# Design review: a nanobody against an Ahrensia DUF192 protein

The nanobody covers a surface built largely from loops on its target, a DUF192 domain-containing protein from Ahrensia. Aromatic side chains run across this patch, with a proline-bearing loop and a charged helix beside them. All structures and binding effects described here are computed, and none has been measured at the bench.

Target sequence: MKIFISLLMFFFAAACGNAQEPMRLDVHAEKLTVYDQAEMLGQFDIEIAHTEAQRSAGLMHRVDLPESSGMLFVFDGEAQRFFWMQNTPTPLDIIYADAKGVIVHIARDTTPFSTTPIPSRAPAQYAFEIHAGFSQKLGINVGQTLKHPVIGVAQ

Starting nanobody: QVQLVESGGGSVQAGGSLRLSCAASGQTSSIVFMGWFRQAPGKEREGVAALSTKSGSTYYADSVKGRFTVSLDNAKNTVYLQMNSLKPEDTALYYCAAIEPGGRYIRIFDDPDYWGQGTQVTVSA

Modelled complex:
Amino acid sequence: MKIFISLLMFFFAAACGNAQEPMRLDVHAEKLTVYDQAEMLGQFDIEIAHTEAQRSAGLMHRVDLPESSGMLFVFDGEAQRFFWMQNTPTPLDIIYADAKGVIVHIARDTTPFSTTPIPSRAPAQYAFEIHAGFSQKLGINVGQTLKHPVIGVAQ
Amino acid sequence: QVQLVESGGGSVQAGGSLRLSCAASGQTSSIVFMGWFRQAPGKEREGVAALSTKSGSTYYADSVKGRFTVSLDNAKNTVYLQMNSLKPEDTALYYCAAIEPGGRYIRIFDDPDYWGQGTQVTVSA
Repeated sequence: MKIFISLLMFFFAAACGNAQEPMRLDVHAEKLTVYDQAEMLGQFDIEIAHTEAQRSAGLMHRVDLPESSGMLFVFDGEAQRFFWMQNTPTPLDIIYADAKGVIVHIARDTTPFSTTPIPSRAPAQYAFEIHAGFSQKLGINVGQTLKHPVIGVAQ
Repeated sequence: QVQLVESGGGSVQAGGSLRLSCAASGQTSSIVFMGWFRQAPGKEREGVAALSTKSGSTYYADSVKGRFTVSLDNAKNTVYLQMNSLKPEDTALYYCAAIEPGGRYIRIFDDPDYWGQGTQVTVSA
């Protein structure tokens, strides 16, 4: 008679600070469009972060962002901006735009969870976040224009 | 919490140099940016220079770019502002500031989490 002693190992997965409820905002009725002069490069369904609390939450903990969707961050004015990927599991392209919606810098293929600051490299009033790789796929570059009814409105 | 103590202020003639120091103490491991602001008489407080304590990247106001250098001594938790080619317009109360992590973006020159008491810099013509 062989007695098998099963060693029951309890793994405590210390997931402290890992899971918070992600913020989900209403998808705006109007799409955001990217233009190279008169040429439309692409359109996105957007959630818009207007308040400090909404901008601070952003896409943290989001794993359900659709491929043709993004988040537009709206600031009160132009300043150099410093985003990062804290608590952000989805790889993103971060598109920075001035008060007129003109793209001033693109941070492509950001690293999930990185706390390395990602500067706008120029004054920006908007940050637009989409899935990593989509800015390159669509040919989105500095000097092109983000268009949406909220862009260019006095804050 | 975090305490910031500035030193190195003083009076200097135009064209001269000063080095400001800001020693951080307390729970400093959470700080991700340190920097300098200034407030001239009758003016609003403005950002001057900052650096990331993680990457070492530095950021400057246009008015001081090329003349001022911000640096960090991690072992001492001390940030420095080397001010060269000083002008009368640089006369101000200089404040050290620090930022903790939070959210998706960092407010380097808008709303720091901690402030020092300030150190006076006076540049005579």

Numbering runs sequentially along each chain and follows no antibody scheme. In the starting model, CDR3 makes most of the contacts: binder Arg104 forms a salt bridge with target Glu129 and pairs its backbone with target Ser56 and Trp84, while binder Ile106 pairs with target Phe82. Each candidate is made from, and compared with, the parent sequence, meaning the best design so far.

## 1. S52V/S55F

Both swaps are in CDR2, where binder Ser52 grazes target Pro117 and binder Ser55 has no lasting contact. In terms of predicted binding, S52V/S55F is neither a gain nor a loss, and the parent sequence stays.

Both new side chains rest against target Pro117, and the phenylalanine also reaches target Thr116. Extra nonpolar contact with this loop appears to add little.

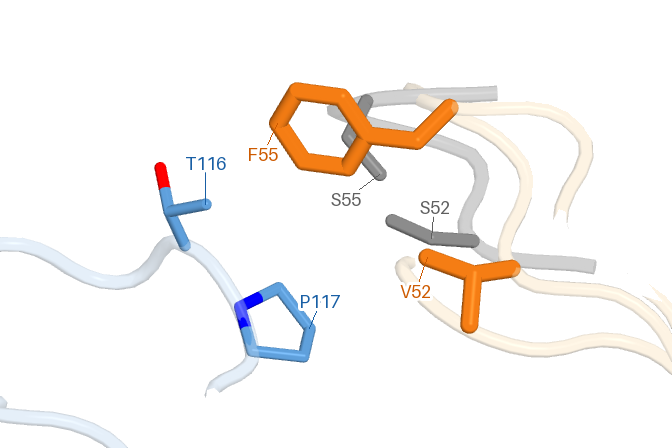
S52V/S55F beside target Thr116 and Pro117, with old side chains in gray, new ones in orange and target residues in blue. Each close-up shows one of several predicted models, with close polar atoms joined by dashes; the text counts only contacts that most of the models share.

## 2. G103D/Y105W

In CDR3, binder Gly103 makes a backbone hydrogen bond to target Trp84. Binder Tyr105 hydrogen-bonds to target Arg55 and lies against target Arg55, Phe75 and Phe83. The G103D/Y105W variant is predicted to lose affinity and is dropped.

No reliable bound structure emerges. A side chain at 103 may crowd the loop, or the larger ring at 105 may fit poorly.

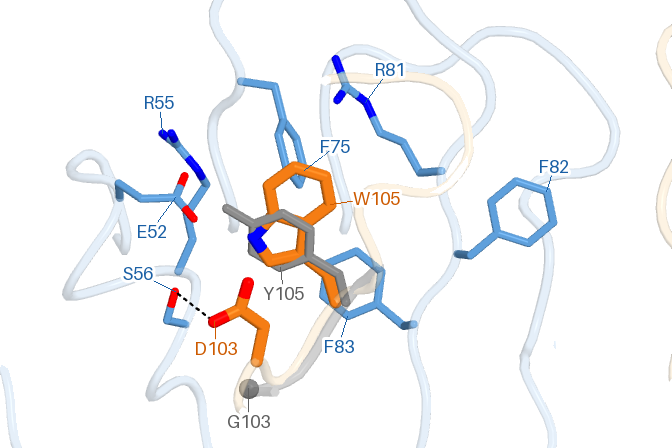
G103D/Y105W with target residues including Arg55, Ser56, Phe75 and Phe83.

## 3. P101A/G103I

Binder Pro101 and Gly103 both meet target Trp84, through packing and a backbone hydrogen bond respectively. What P101A/G103I produces is much weaker predicted binding, so the parent sequence stands.

The variant cannot be placed on the target with confidence. Proline restricts the backbone and glycine permits unusual turns, so replacing both plausibly changes the shape of CDR3.

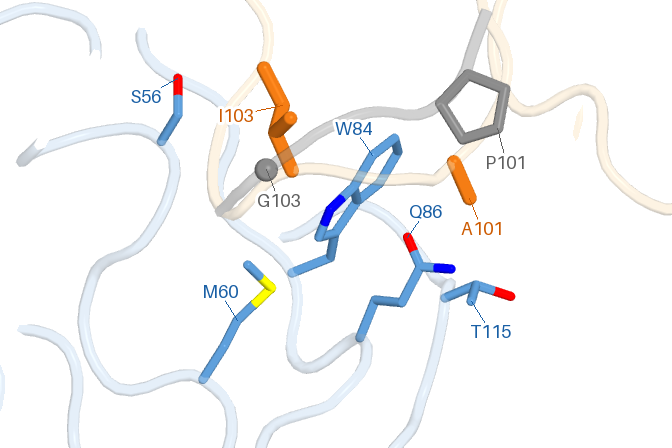
P101A/G103I near target Ser56, Met60, Trp84 and Gln86.

## 4. P101I/Y105F

This candidate replaces the binder proline against target Trp84 and removes the hydroxyl of binder Tyr105, the residue that hydrogen-bonds to target Arg55. For computed binding, P101I/Y105F is a large step backward and is not kept.

Its bound position is uncertain. Losing the proline is a suspect shared with the previous candidate, although the missing hydroxyl could also matter.

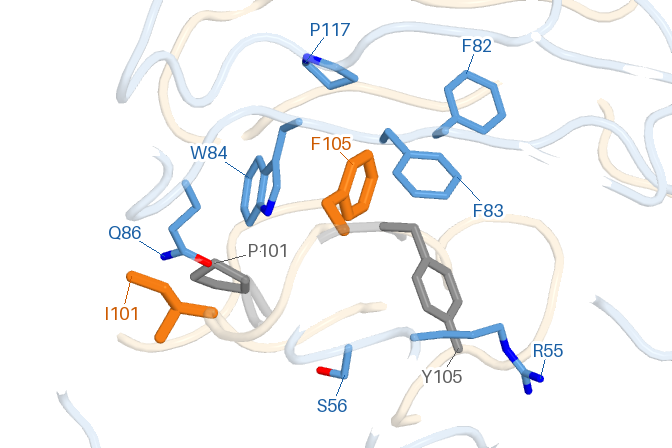
P101I/Y105F alongside target Arg55, Phe83, Trp84 and Gln86.

## 5. V32T/Y105D

Binder Val32, in CDR1, touches target Trp84, while binder Tyr105 sits against target Arg55, Phe75 and Phe83. The V32T/Y105D variant is expected to roughly keep the affinity of the parent sequence, which remains in place.

Both new residues retain those packing partners, though the hydrogen bond to target Arg55 goes. Threonine is close to valine in shape, which may explain its fit, and an aromatic ring at 105 appears dispensable.

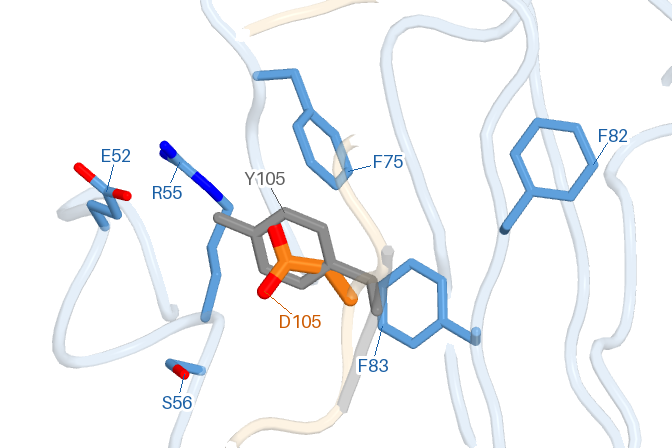
Y105D among target Glu52, Arg55, Phe75 and Phe83.

## 6. G102I/I108L

Within CDR3, Gly102 only brushes target Trp84 and Gln86, and binder Ile108 leans on target Phe82. G102I/I108L produces essentially unaltered binding in the prediction and is not carried forward.

Binder Ile102 makes a backbone hydrogen bond to target Ser56, the leucine stays on target Phe82, and binder Val32 picks up target Pro117. Position 102 seems to have room for a side chain, though the added contacts bring no clear benefit.

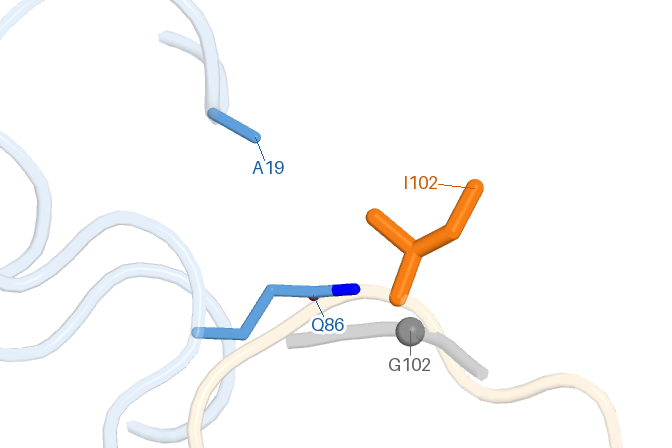
G102I with target Ala19 and Gln86.

## 7. Y105S/P112V

These swaps remove the binder's Tyr105 ring from target Arg55, Phe75 and Phe83 and replace Pro112, a CDR3 residue with no regular target partner. In modelled binding, Y105S/P112V falls far behind the parent sequence and is discarded.

There is no dependable complex to inspect. Since a small aspartate is tolerated at 105, a loop-shaping role for binder Pro112 is possible, but serine may simply be a poorer substitute.

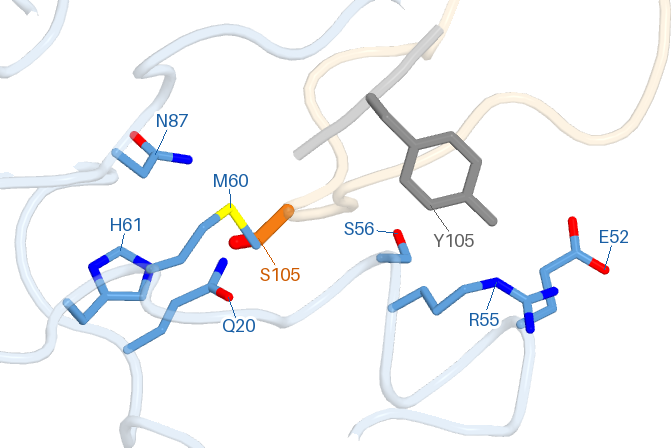
Y105S overlaid on the parent's pose, with target residues including Glu52, Arg55 and Ser56.

## 8. Y105R/D110E

Binder Tyr105 again gives up its place against target Arg55, Phe75 and Phe83, while Asp110, also in CDR3, hardly reaches target Arg81. The Y105R/D110E variant is predicted to gain affinity and becomes the parent sequence.

Binder Arg105 keeps the tyrosine's packing partners and forms a salt bridge with target Glu52, which binder Arg107 relinquishes. Binder Glu110, a carbon longer than aspartate, packs and forms a salt bridge with target Arg81, and binder Arg104 adds packing against target Thr88. The new charge pairs probably outweigh the cost of putting a positive charge near target Arg55 and Arg81, though neither swap can be credited alone.

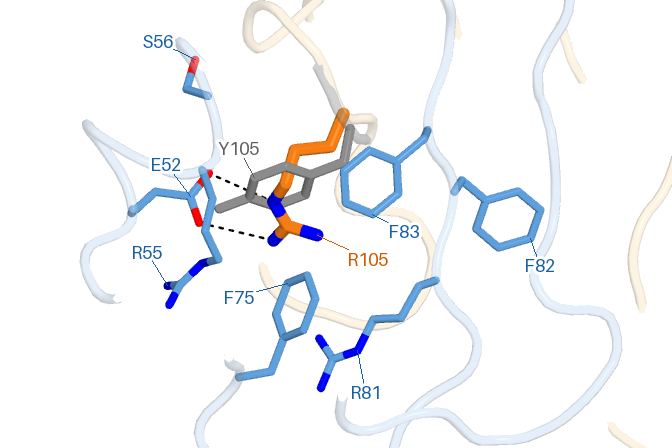
Y105R with target Glu52, Arg55, Phe75, Arg81 and Phe83.

## 9. K54Y/P101M

In the new parent sequence, CDR2 Lys54 has no stable target contact, and binder Pro101 just skims target Gln86. K54Y/P101M yields far weaker computed binding, and neither swap is kept.

The model finds no convincing placement. The sparse contacts of the old residues do not explain the loss, which again suggests a structural role for the proline.

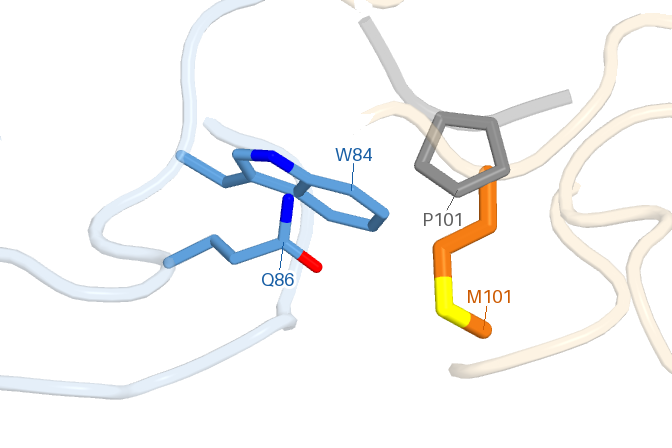
P101M overlaid on the parent's pose, next to target Trp84 and Gln86.

## 10. I106K/R107K

Binder Ile106 pairs backbones with target Phe82 and nestles against target Trp84 and Pro117. Binder Arg107 now has only marginal contact with target Glu52. In predicted binding, I106K/R107K is a major setback, leaving the parent sequence unchanged.

How this variant would sit is unresolved. Putting a charge among nonpolar rings at 106 is the likelier cause, although the milder swap at 107 is not tested separately.

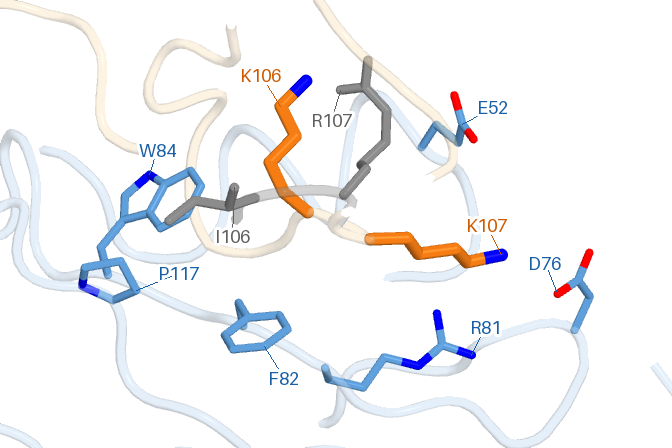
I106K/R107K near target Glu52, Phe82, Trp84 and Pro117.

## 11. S52D/K54R

Neither Ser52 nor Lys54 in the binder's CDR2 holds a consistent target contact in this parent. The S52D/K54R variant is expected to gain affinity and takes over as the parent sequence.

Binder Asp52 and Arg54 lightly touch target Pro117 and Thr115, respectively. Elsewhere, binder Arg107 recovers its salt bridge with target Glu52, and binder Arg104 loses its packing against target Gly58. The faint direct contacts do not account for the gain, which may be indirect.

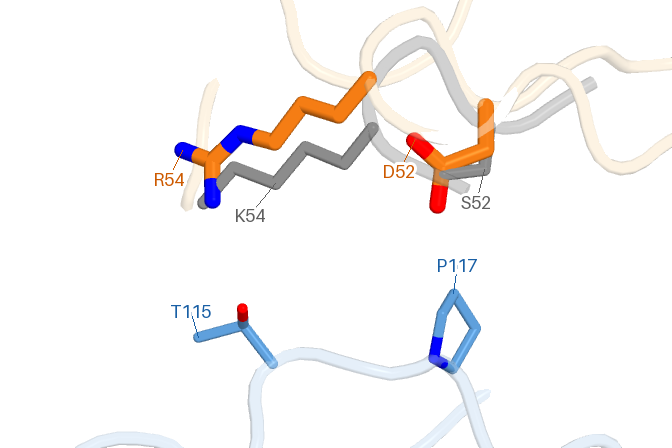
S52D/K54R beside target Thr115 and Pro117.

## 12. Y59W/G102Q

Binder Tyr59, in CDR2, lies on target Phe82 and Pro119, while binder Gly102 grazes target Ser56, Trp84 and Gln86. What Y59W/G102Q produces is tighter predicted binding, and both swaps join the parent sequence.

Binder Trp59 packs against target Phe82 and Pro117, and binder Gln102 makes a backbone hydrogen bond to target Ser56. Binder Phe33 and Ile106 add packing with target Trp84 and Phe82, respectively, while the salt bridge from binder Arg107 disappears again. The larger indole may fill this nonpolar patch better. Candidate 6 makes the same bond to target Ser56 without a gain, which points toward the tryptophan but does not isolate it.

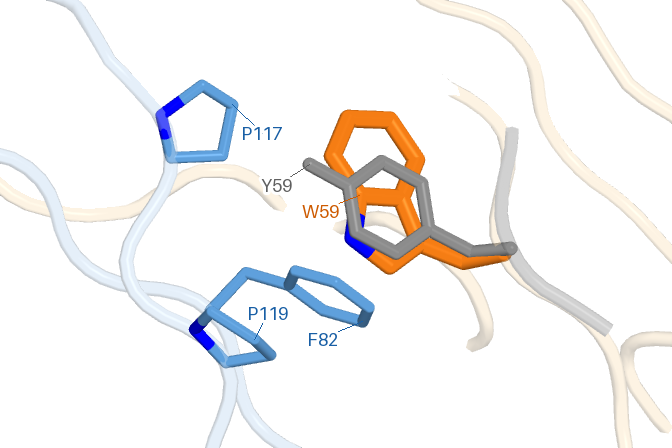
Y59W with target Phe82, Pro117 and Pro119.

## 13. P101S/R105W

Here binder Pro101 rests on target Trp84, and binder Arg105 pairs with target Glu52 while lying against target Arg55, Phe75 and Phe83. In terms of modelled binding, P101S/R105W is a long step back, so the parent sequence holds.

The serine scarcely reaches target Trp84. The tryptophan keeps the arginine's packing partners but trades the salt bridge for a hydrogen bond and packing with target Glu52. Binder Arg107 takes over that bridge and binder Arg104 regains target Gly58, while binder Glu110 stops packing against target Arg81. A looser loop, a less suitable residue at 105, or both could be responsible.

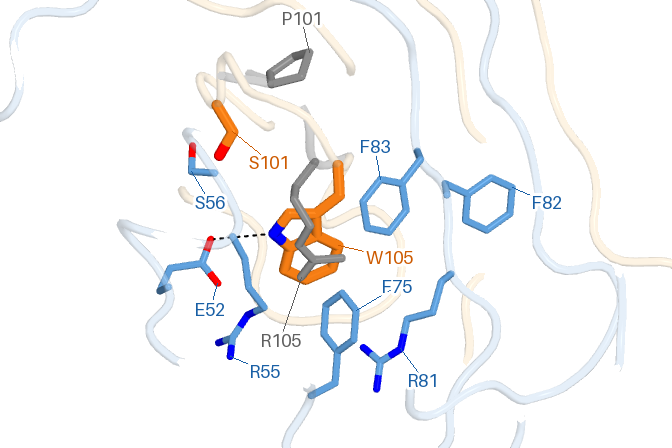
P101S/R105W with target Glu52, Arg55, Phe75 and Phe83.

## 14. R54N/R105K

In the current parent sequence, binder Arg54 hydrogen-bonds to the backbone and side chain of target Thr115, and binder Arg105 bridges to target Glu52. The R54N/R105K variant is predicted to lose a great deal of affinity and is set aside.

No trustworthy interface is obtained. Asparagine may be too short to reach target Thr115, and lysine keeps arginine's charge without its broad, flat hydrogen-bonding group.

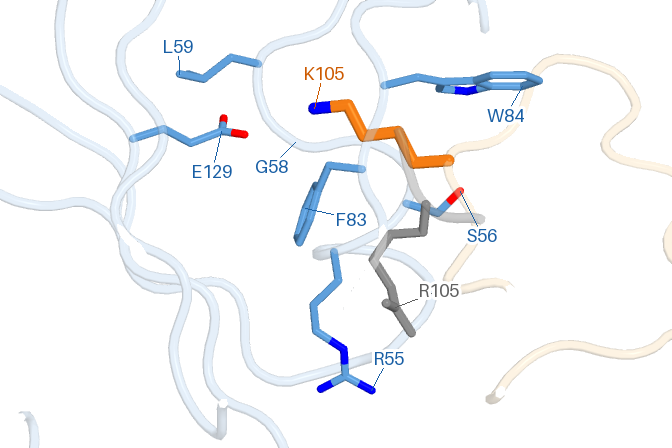
R105K overlaid on the parent's pose, with target Arg55, Phe83, Trp84 and Glu129.

## 15. I106V/F109Q

Binder Ile106 packs among target Phe82, Trp84 and Pro117, and its CDR3 neighbour Phe109 covers target Gln80 and Phe82. I106V/F109Q gives much weaker computed binding and is not adopted.

The valine preserves the backbone pairing with target Phe82 but packs only against target Trp84. The glutamine has no persistent contact, and binder Arg104 loses its packing with target Phe83. Reduced nonpolar coverage around target Phe82 is the likely cause, with either swap potentially contributing.

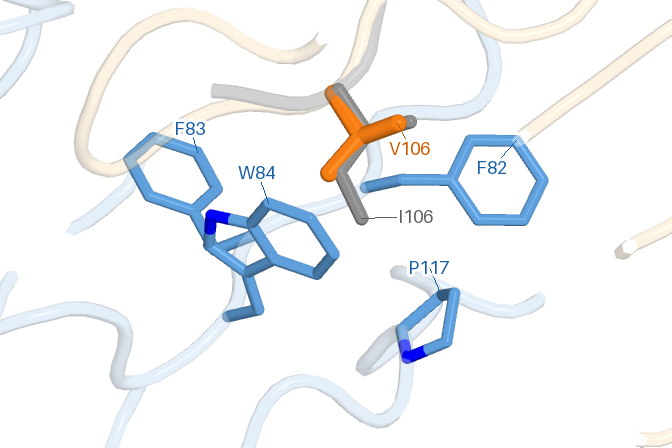
I106V among target Phe82, Phe83, Trp84 and Pro117.

## The resulting design and what the target wants

The best design overall is candidate 12, which carries S52D/K54R/Y59W/G102Q/Y105R/D110E. It is predicted to bind far better than the starting nanobody, and its interface is modelled with confidence.

Final nanobody: QVQLVESGGGSVQAGGSLRLSCAASGQTSSIVFMGWFRQAPGKEREGVAALDTRSGSTWYADSVKGRFTVSLDNAKNTVYLQMNSLKPEDTALYYCAAIEPQGRRIRIFEDPDYWGQGTQVTVSA

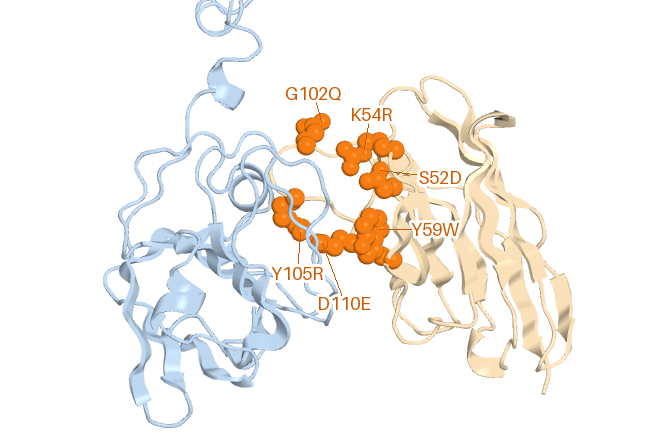
The whole final complex, with the target in pale blue, the binder in pale orange and side chains that differ from the start as orange spheres.

The predictions favor a CDR3 that pairs its backbone with target Ser56, Phe82 and Trp84, with binder Arg104, which is never varied, reaching target Glu129. They also favor generous nonpolar coverage of target Phe82, Trp84 and Pro117, supplied by aromatic residues at binder positions 33, 59 and 109 and aliphatic ones at 106 and 108.

Around that core, long charged side chains are preferred: binder Arg105 for target Glu52, binder Glu110 for target Arg81, and binder Arg54 for target Thr115. Binder position 102 accepts larger residues, whereas nonpolar swaps at 52 and 55 bring no clear gain.

Because every swap comes paired with another, advice on single positions is inferred. Within that limit, the predictions favor keeping binder Pro101, Gly103 and possibly Pro112, and they caution against assuming that lysine can stand in for arginine. They also favor avoiding a charged or shorter side chain at 106 and a polar one at 109.